Q: A tyrosine lies midway along a strand near one end of the target, an AMP-dependent synthetase/ligase domain-containing protein from Chryseobacterium nematophagum. How does this minibinder meet it?

Target: MALVYEDVKLTYKALNERSNQLAHYLLEIYKIQSDELIPLCLERSEQMLIGILGVLKSGGAYVPMDPGYPMDRIEHILGDTKARLVIVEENTKDRLYNYKELIDTETKSSNLSIISLDSSEMEDSLSTCSTANPNTEVSSGDLSYVIYTSGTTGKPKE

Starting binder: QNLEVKELRYRDIVENPEESLRIMAIGQDQEAAFKLYKKLAKNEKTVVEYARAFILAVPIIPILQ

The predicted pose of the binder on its target:
């Protein structure tokens, strides 16, 4: 399937290959487990599409966090998911690194890794990963998507 | 924090697309996302493949806007 549109210049080939590389990286470096939750803090761009598919192809499930969320909401999600990995981009990374510094100091450990998809270091690492479809077994019963939403604040009425 | 957690398995998306769309596309143009999903999923053959097309259609719409 080719996804080419006048206002979005992303080919299916590029999306497929880059998401395959990310999935391989996640599997090889982080040993992602089936149904593992991987938060994403990405703007609406081709990076978001790559991040989503890469996580899904690794067998993980993604947890979207809008970069515009208040920081305490992001911190709550990261704490509640107990995620050991969050995917960001250069434009969204600073608040996540600040949070990681705080929790690393508080816990005297380093339990959260941050991947910035468009950092030069990450682009170099991904370029060495296979572009082939991962052989990960993903079934219809596997988790794909987890979202933290605002709770009920008004009167319920059906 | 008073956040609720909603989970979707691949099967949930295919079996309950309207409910899944309400969950994934809160505050977005759900009709446009659904139309795009139909185009993306046209030749997909498995539940996982269909669900991934659905999943991608949601963020593509705000990217195009």
């Amino acid at each position: 399937m080719a996804l080419v549109y006048e206002d979005v210049k992303l080919t299916y080939k590029a999306l497929n290959e880059r998401s395959n590389q990310l999935a391989h990286y996640l599997l090889e470096i982080y040993k992602i487990q089936s149904d593992e939750l991987i938060p994403l803090c990405l703007e609406r761009s081709e990076q978001m599409l790559i991040g989503i598919l890469g996580v899904l192809k690794s067998g993980g499930a993604y947890v979207p966090m809008d970069p515009g969320y208040p920081m305490d909401r992001i911190e709550h999600i990261l704490g509640d998911t107990k995620a050991r990995l969050v995917i960001v981009e250069e434009n969204t990374k600073d608040r996540l690194y600040n949070y990681k510094e705080l929790i690393d100091t508080e816990t005297k450990s380093s339990n959260l890794s941050i991947i910035s998809l468009d950092s030069s270091e990450m682009e170099d690492s991904l370029s060495t990963c296979s572009t082939a479809n991962p052989n990960t077994e993903v079934s219809s019963g596997d988790l794909s998507y987890v979202i933290y939403t605002s709770g009920t604040t008004g009167k319920p009425k059906e | 924090q008073n956040l609720e957690v909603k989970e979707l398995r691949y099967r949930d998306i295919v079996e309950n697309p309207e409910e899944s769309l309400r969950i994934m596309a809160i505050g977005q143009d759900q009709e446009a996302a659904f139309k795009l999903y139909k185009k993306l999923a046209k030749n997909e053959k498995t539940v996982v493949e269909y669900a991934r097309a659905f999943i991608l259609a949601v963020p593509i719409i705000p990217i195009l806007q």

A: That is target Y145. The binder pairs its own strand with that one and lays helix 4 against target L49, I52 and L56. All structures and binding changes here are computational predictions, not measurements. Each design mutates the baseline, the best binder so far.

Q: Would L3->Y, Y10->L, L40->A and V47->A change binding? L3 touches target R73, H76 and Y148, Y10 and V47 meet the target's S140 loop, and L40 has no steady partner.

A: Yes, predicted binding is much weaker. No reliable pose emerges, so the cause is unclear.

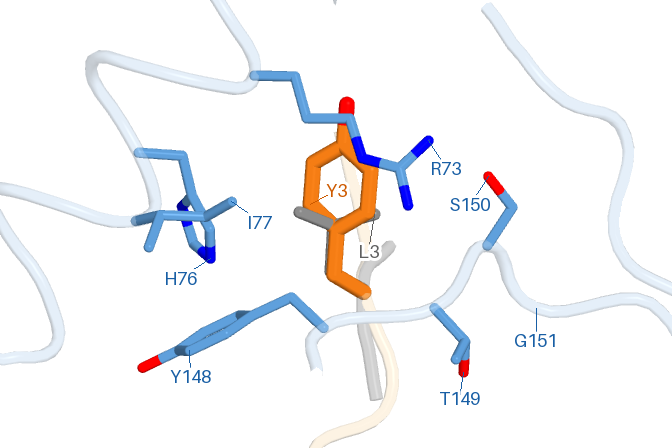
L3->Y near target R73, H76 and Y148, with the old side chain gray, the new one orange and target residues blue. Throughout, dashed lines are the polar contacts of just the one model drawn; a bond that most other predictions lack is treated as absent in the text.

Q: Could K6->R with V48->I weaken the interaction? K6 pairs with target I147, and V48 rests on target V138 and S139.

A: Yes, it likely weakens it greatly. Both mutations are conservative, yet no trustworthy pose remains to explain why.

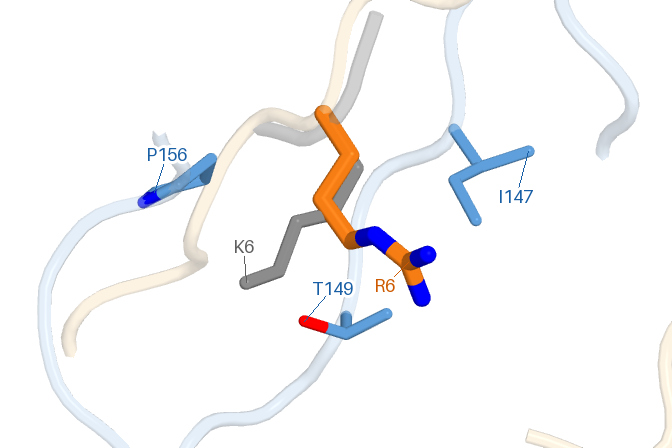
K6->R near target I147 and T149.

Q: Are E7->H, R9->F, L40->R and I63->S likely to hurt? E7 touches target L143 and V146, R9 forms a salt bridge with target D35, L40 is free, and I63 meets target R44, S45 and L49.

A: Yes, badly, in the prediction. The pose is uncertain, and no mutation can be singled out.

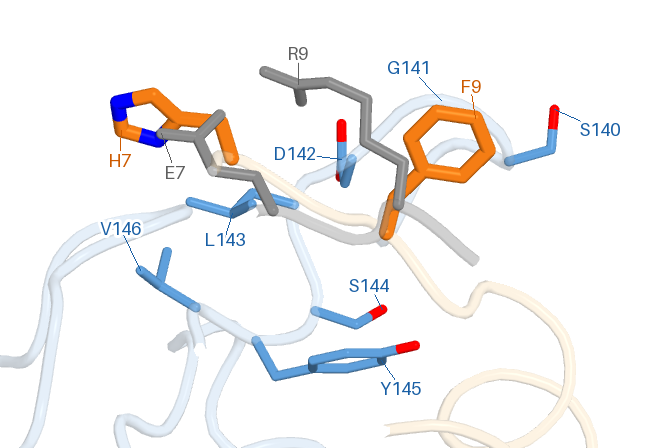
R9->F and E7->H along target residues S140 to V146.

Q: Are E7->D, Y10->W, I26->L and K39->H bad news? E7 touches target L143 and V146, Y10 sits between target V138 and S144, I26 grazes target T149, and K39 lacks a partner.

A: Yes, very bad for predicted binding. D7 loses target V146, while W10 and L26 engage target L56 and T149, respectively. The pose shifts and binder V47 and V48 leave the target loop, perhaps displaced by the larger ring.

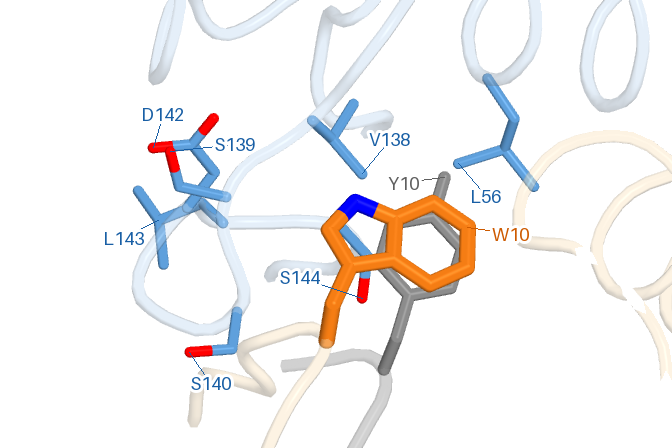
Y10->W among target L56, V138, S140 and S144.

Q: Would L8->I, R11->K, Q30->S and P62->A alter binding? L8 lies on target Y145, R11 hydrogen-bonds to target S140, Q30 is free, and P62 touches target R44.

A: Yes, modelled binding is weaker. I8 and A62 keep their contacts. K11 retains its backbone bond to target S140 but loses the side-chain one, which may contribute.

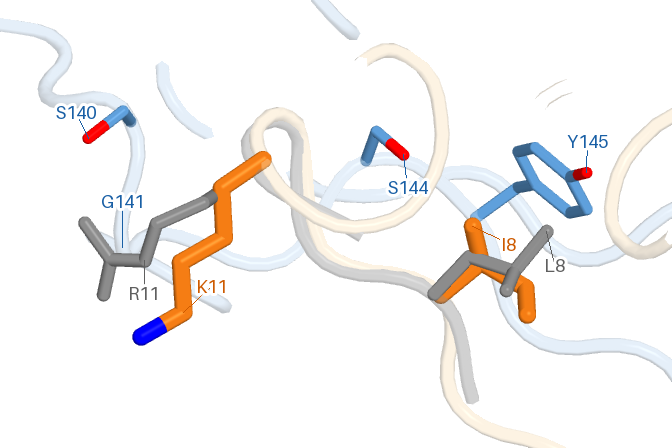
L8->I and R11->K beside target Y145 and S140.

Q: Could R9->E with L64->F weaken things? R9 pairs with target D35, and L64 touches target V8.

A: Yes, a large loss is expected, with no dependable pose. Glutamate might be repelled by target D35 and D142, though F64 could also matter.

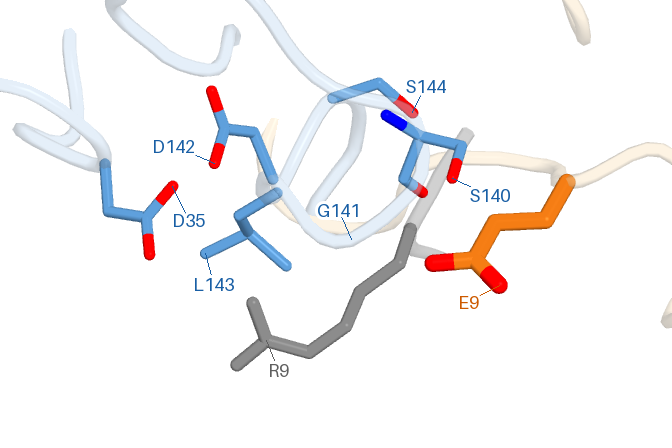
R9->E near target D35 and D142, laid onto the baseline's pose.

Q: Is L40->A with V48->E likely to hurt? L40 has no regular contact, and V48 sits on target V138 and S139.

A: Yes, it likely does. E48 keeps only target V138, and binder R52 loses target L56. A charge may suit this partly nonpolar spot poorly.

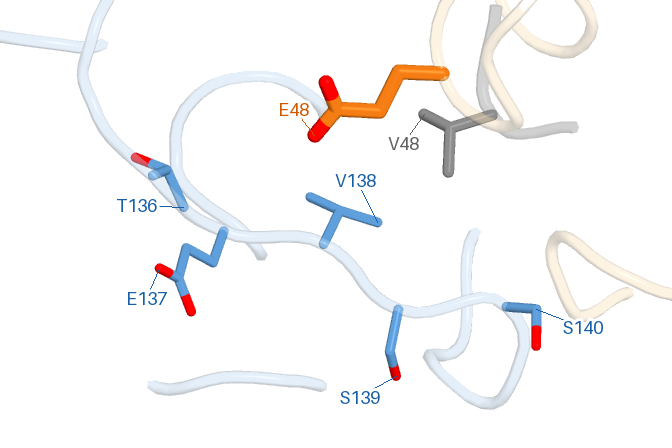
V48->E beside target V138 and S139.

Q: Are K6->Y, E7->R, I26->G and P62->K bad news? K6 touches target I147, E7 target L143 and V146, and P62 target R44, while I26 skims target T149.

A: No, they are good news for predicted binding, and all carry into the new baseline. Y6 covers target T149 as well as I147, plausibly burying more surface. R7 keeps target V146, G26 grazes target T153, and K62 sits near the like-charged target R44. The credit cannot be divided.

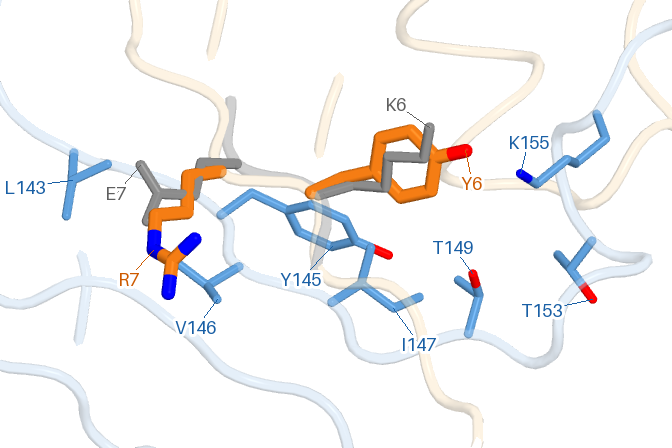
K6->Y and E7->R beside target V146, I147 and T149.

Q: Would R52->H with P59->V make a difference? R52 touches target L53, L56 and K57, hydrogen-bonding to the L56 backbone, and P59 touches target L49 and I52.

A: Yes, computed binding is stronger, and both join the baseline. H52 merely rests on target L56, while V59 adds target M48. Valine may fill this hydrophobic patch better, and it restores the backbone NH that proline denies a helix, but neither mutation is tried alone.

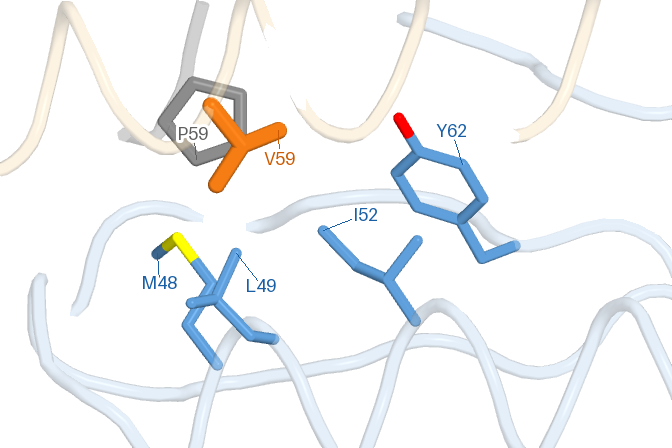
P59->V against target M48, L49 and I52.

Q: Could L8->I with I63->V weaken the interaction? L8 lies on target Y145, and I63 on target R44, S45 and L49.

A: Yes, it likely does. I8 keeps the same partners, but the shorter V63 misses target L49, possibly leaving a hydrophobic gap.

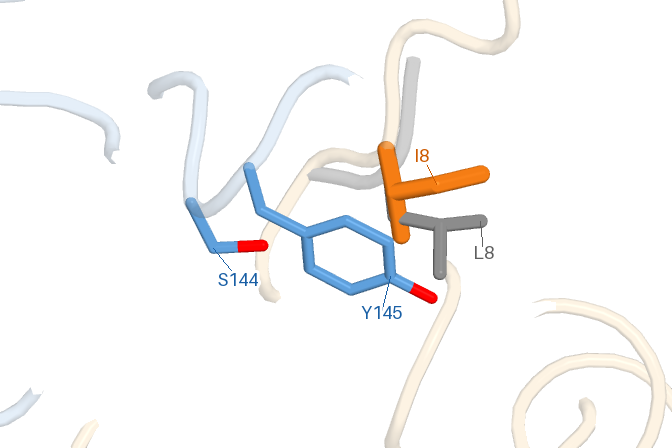
L8->I beside target S144 and Y145.

Q: Is L8->V with R9->W likely to hurt? L8 pairs with target S144 and Y145, and R9 binds target D35 and the G141 backbone.

A: Yes, severely, by prediction. V8 keeps the strand pairing. W9 touches target D142 and L143 but loses D35 and G141, so it may fit this polar turn poorly.

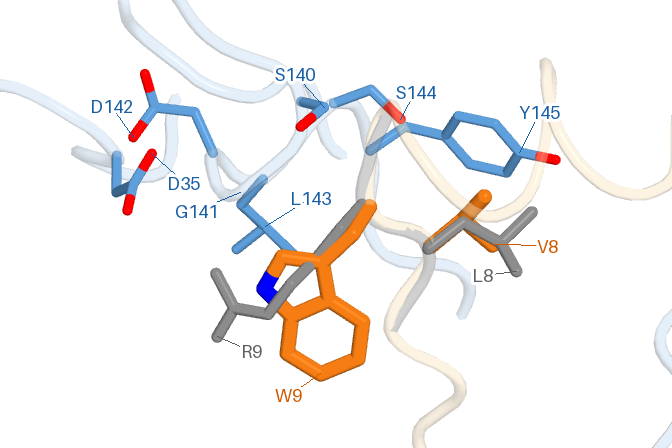
R9->W and L8->V near target D35, G141 and Y145.

Q: Is Y6->R with R9->H bad news? Y6 covers target I147 and T149, and R9 reaches target D35 and G141 through L143.

A: Neither good nor bad: predicted binding is similar, and the baseline stays. R6 loses target T149. H9 gives up the salt bridge and hydrogen bond yet still nestles against target G141 through L143, suggesting that fit there matters more than the bridge.

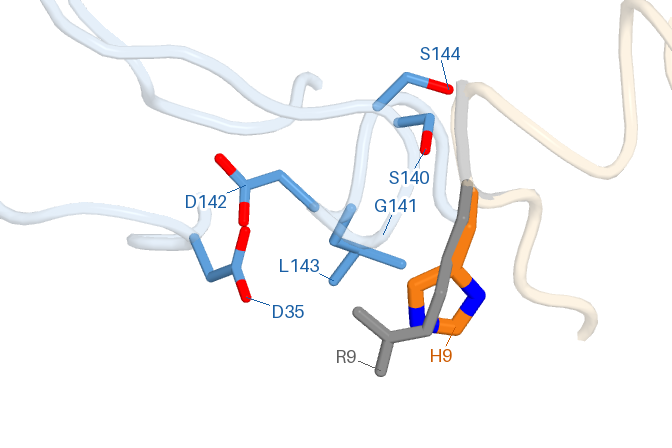
R9->H near target D35, G141 and D142.

Q: Would L8->Y, R9->W, I13->Q and M24->V change binding? L8 and M24 touch target Y145, R9 target D35 and G141, and I13 brushes target S144.

A: Yes, modelled binding is far weaker. Y8 adds target I147, V24 keeps its partner, and Q13 stays marginal. W9 again loses target D35 and G141, and the pose shifts, perhaps to accommodate the bulky rings.

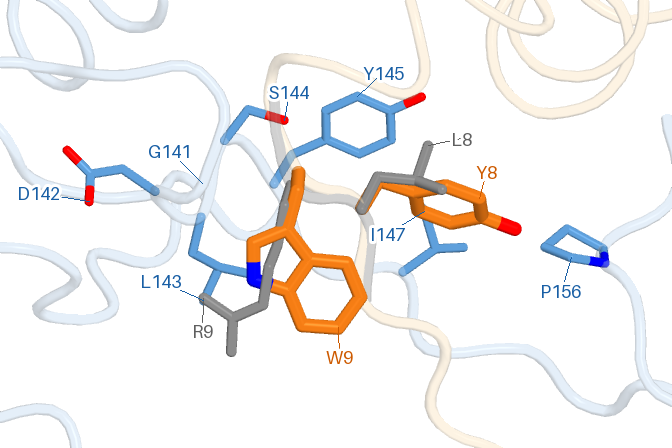
R9->W and L8->Y near target D142, Y145 and I147.

Q: Could R11->K with I63->T weaken it? R11 sits on target S140, and I63 on target R44, S45 and L49.

A: Yes, weakening is predicted. K11 preserves its contacts, while T63 only skims target S45. Lost hydrophobic packing is a plausible cause.

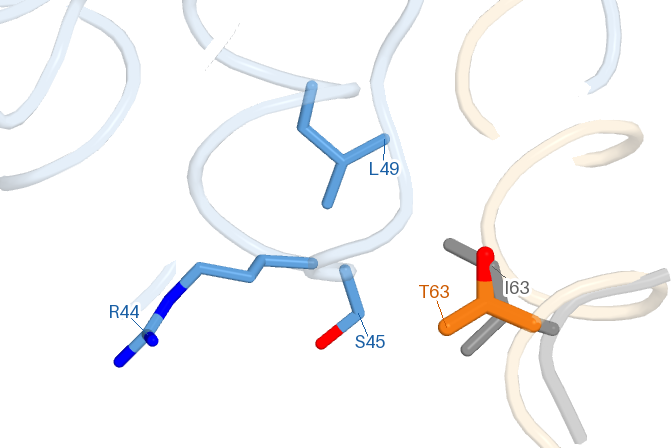
I63->T near target R44, S45 and L49.

Q: Are N2->K, V5->L, R11->Q and I23->F likely to hurt? N2 bonds to the target G151 backbone, V5 touches target Y148, R11 target S140, and I23 grazes target Y145 and I147.

A: Yes, a large drop is expected. K2 loses that backbone bond and Q11 holds on, while L5 adds target V146 and F23 settles on target I147 and T153. The contacts do little to explain so large a loss.

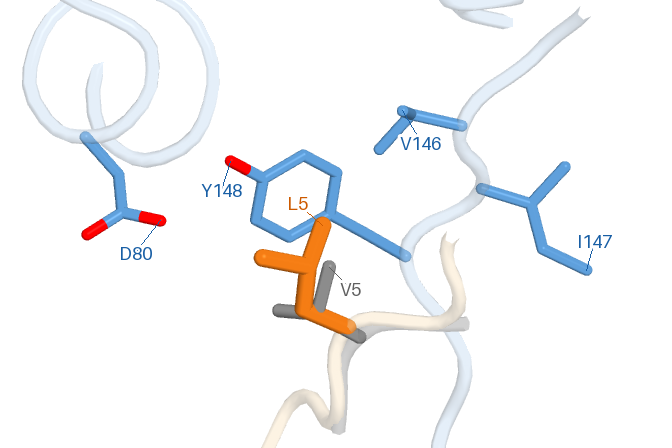
V5->L beside target V146 and Y148.

Q: Is L3->E with I55->E bad news? L3 nestles among target R73, H76 and Y148 through S150, and I55 rests on target Y62.

A: Yes, very bad in the prediction. E3 hydrogen-bonds to target H76, and E55 to target Y62 and S144. Those bonds probably cannot repay the cost of lost packing and of drawing charges out of water.

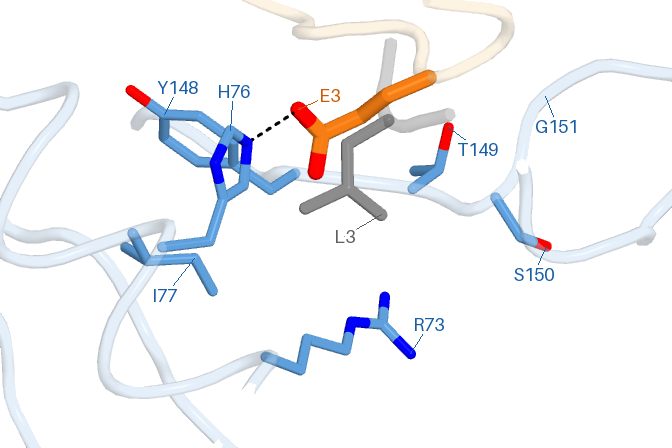
L3->E among target R73, H76 and Y148.

Q: Would L8->F, I55->V, L56->I and I63->A alter binding? L8 touches target Y145, I55 target Y62, L56 target L15 and L49, and I63 target R44, S45 and L49.

A: Yes, computed binding is much weaker. F8 keeps its partners, V55 adds target I52, I56 trades target L15 for L53, and A63 hardly reaches the target. Poorer packing along helix 4 may contribute.

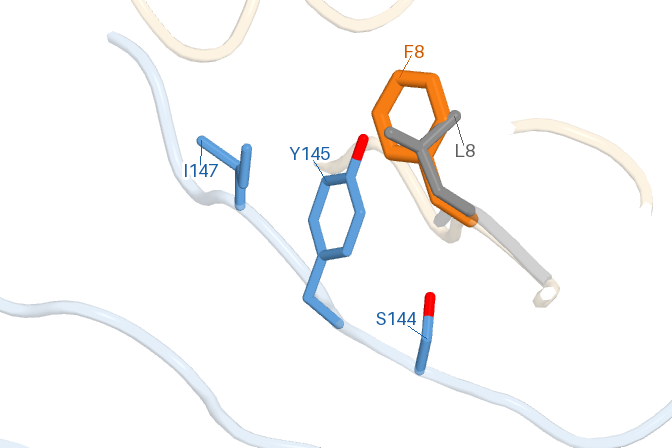
L8->F beside target Y145 and I147.

Q: Which design comes out best?

A: The one carrying K6->Y, E7->R, I26->G, R52->H, P59->V and P62->K. It has a confidently modelled interface and is predicted to bind far better than the start.

Best binder: QNLEVYRLRYRDIVENPEESLRIMAGGQDQEAAFKLYKKLAKNEKTVVEYAHAFILAVVIIKILQ

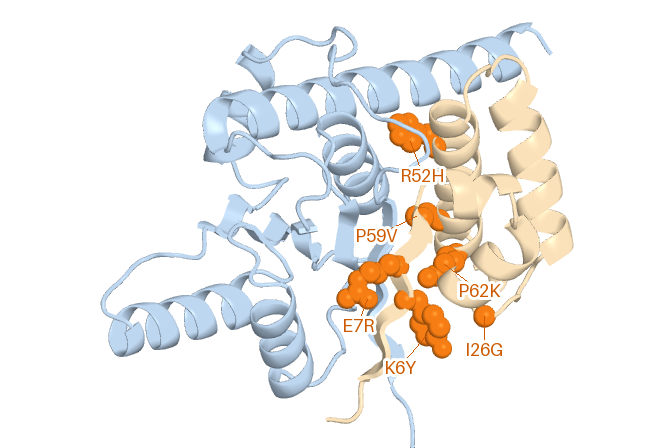
The final complex, with the target pale blue, the binder pale orange and mutated side chains as orange spheres.

Q: What does this target want from a binder?

A: The predictions favor backbone pairing from binder positions 2 to 11 along target S140 through G151. They favor leucine at 3 and 8, tyrosine at 10, and arginine at 11. Position 9 appears to accept arginine or histidine, and position 6 tyrosine or arginine. On helix 4 they favor nonpolar V48, I55, L56, V59 and I63, with the last long enough to reach target L49.

They disfavor glutamate at binder positions 3, 9, 48 and 55, large hydrophobic rings at 8 and 9, tryptophan at 10, and shorter side chains at 63. Since mutations always come in groups, each preference is an inference.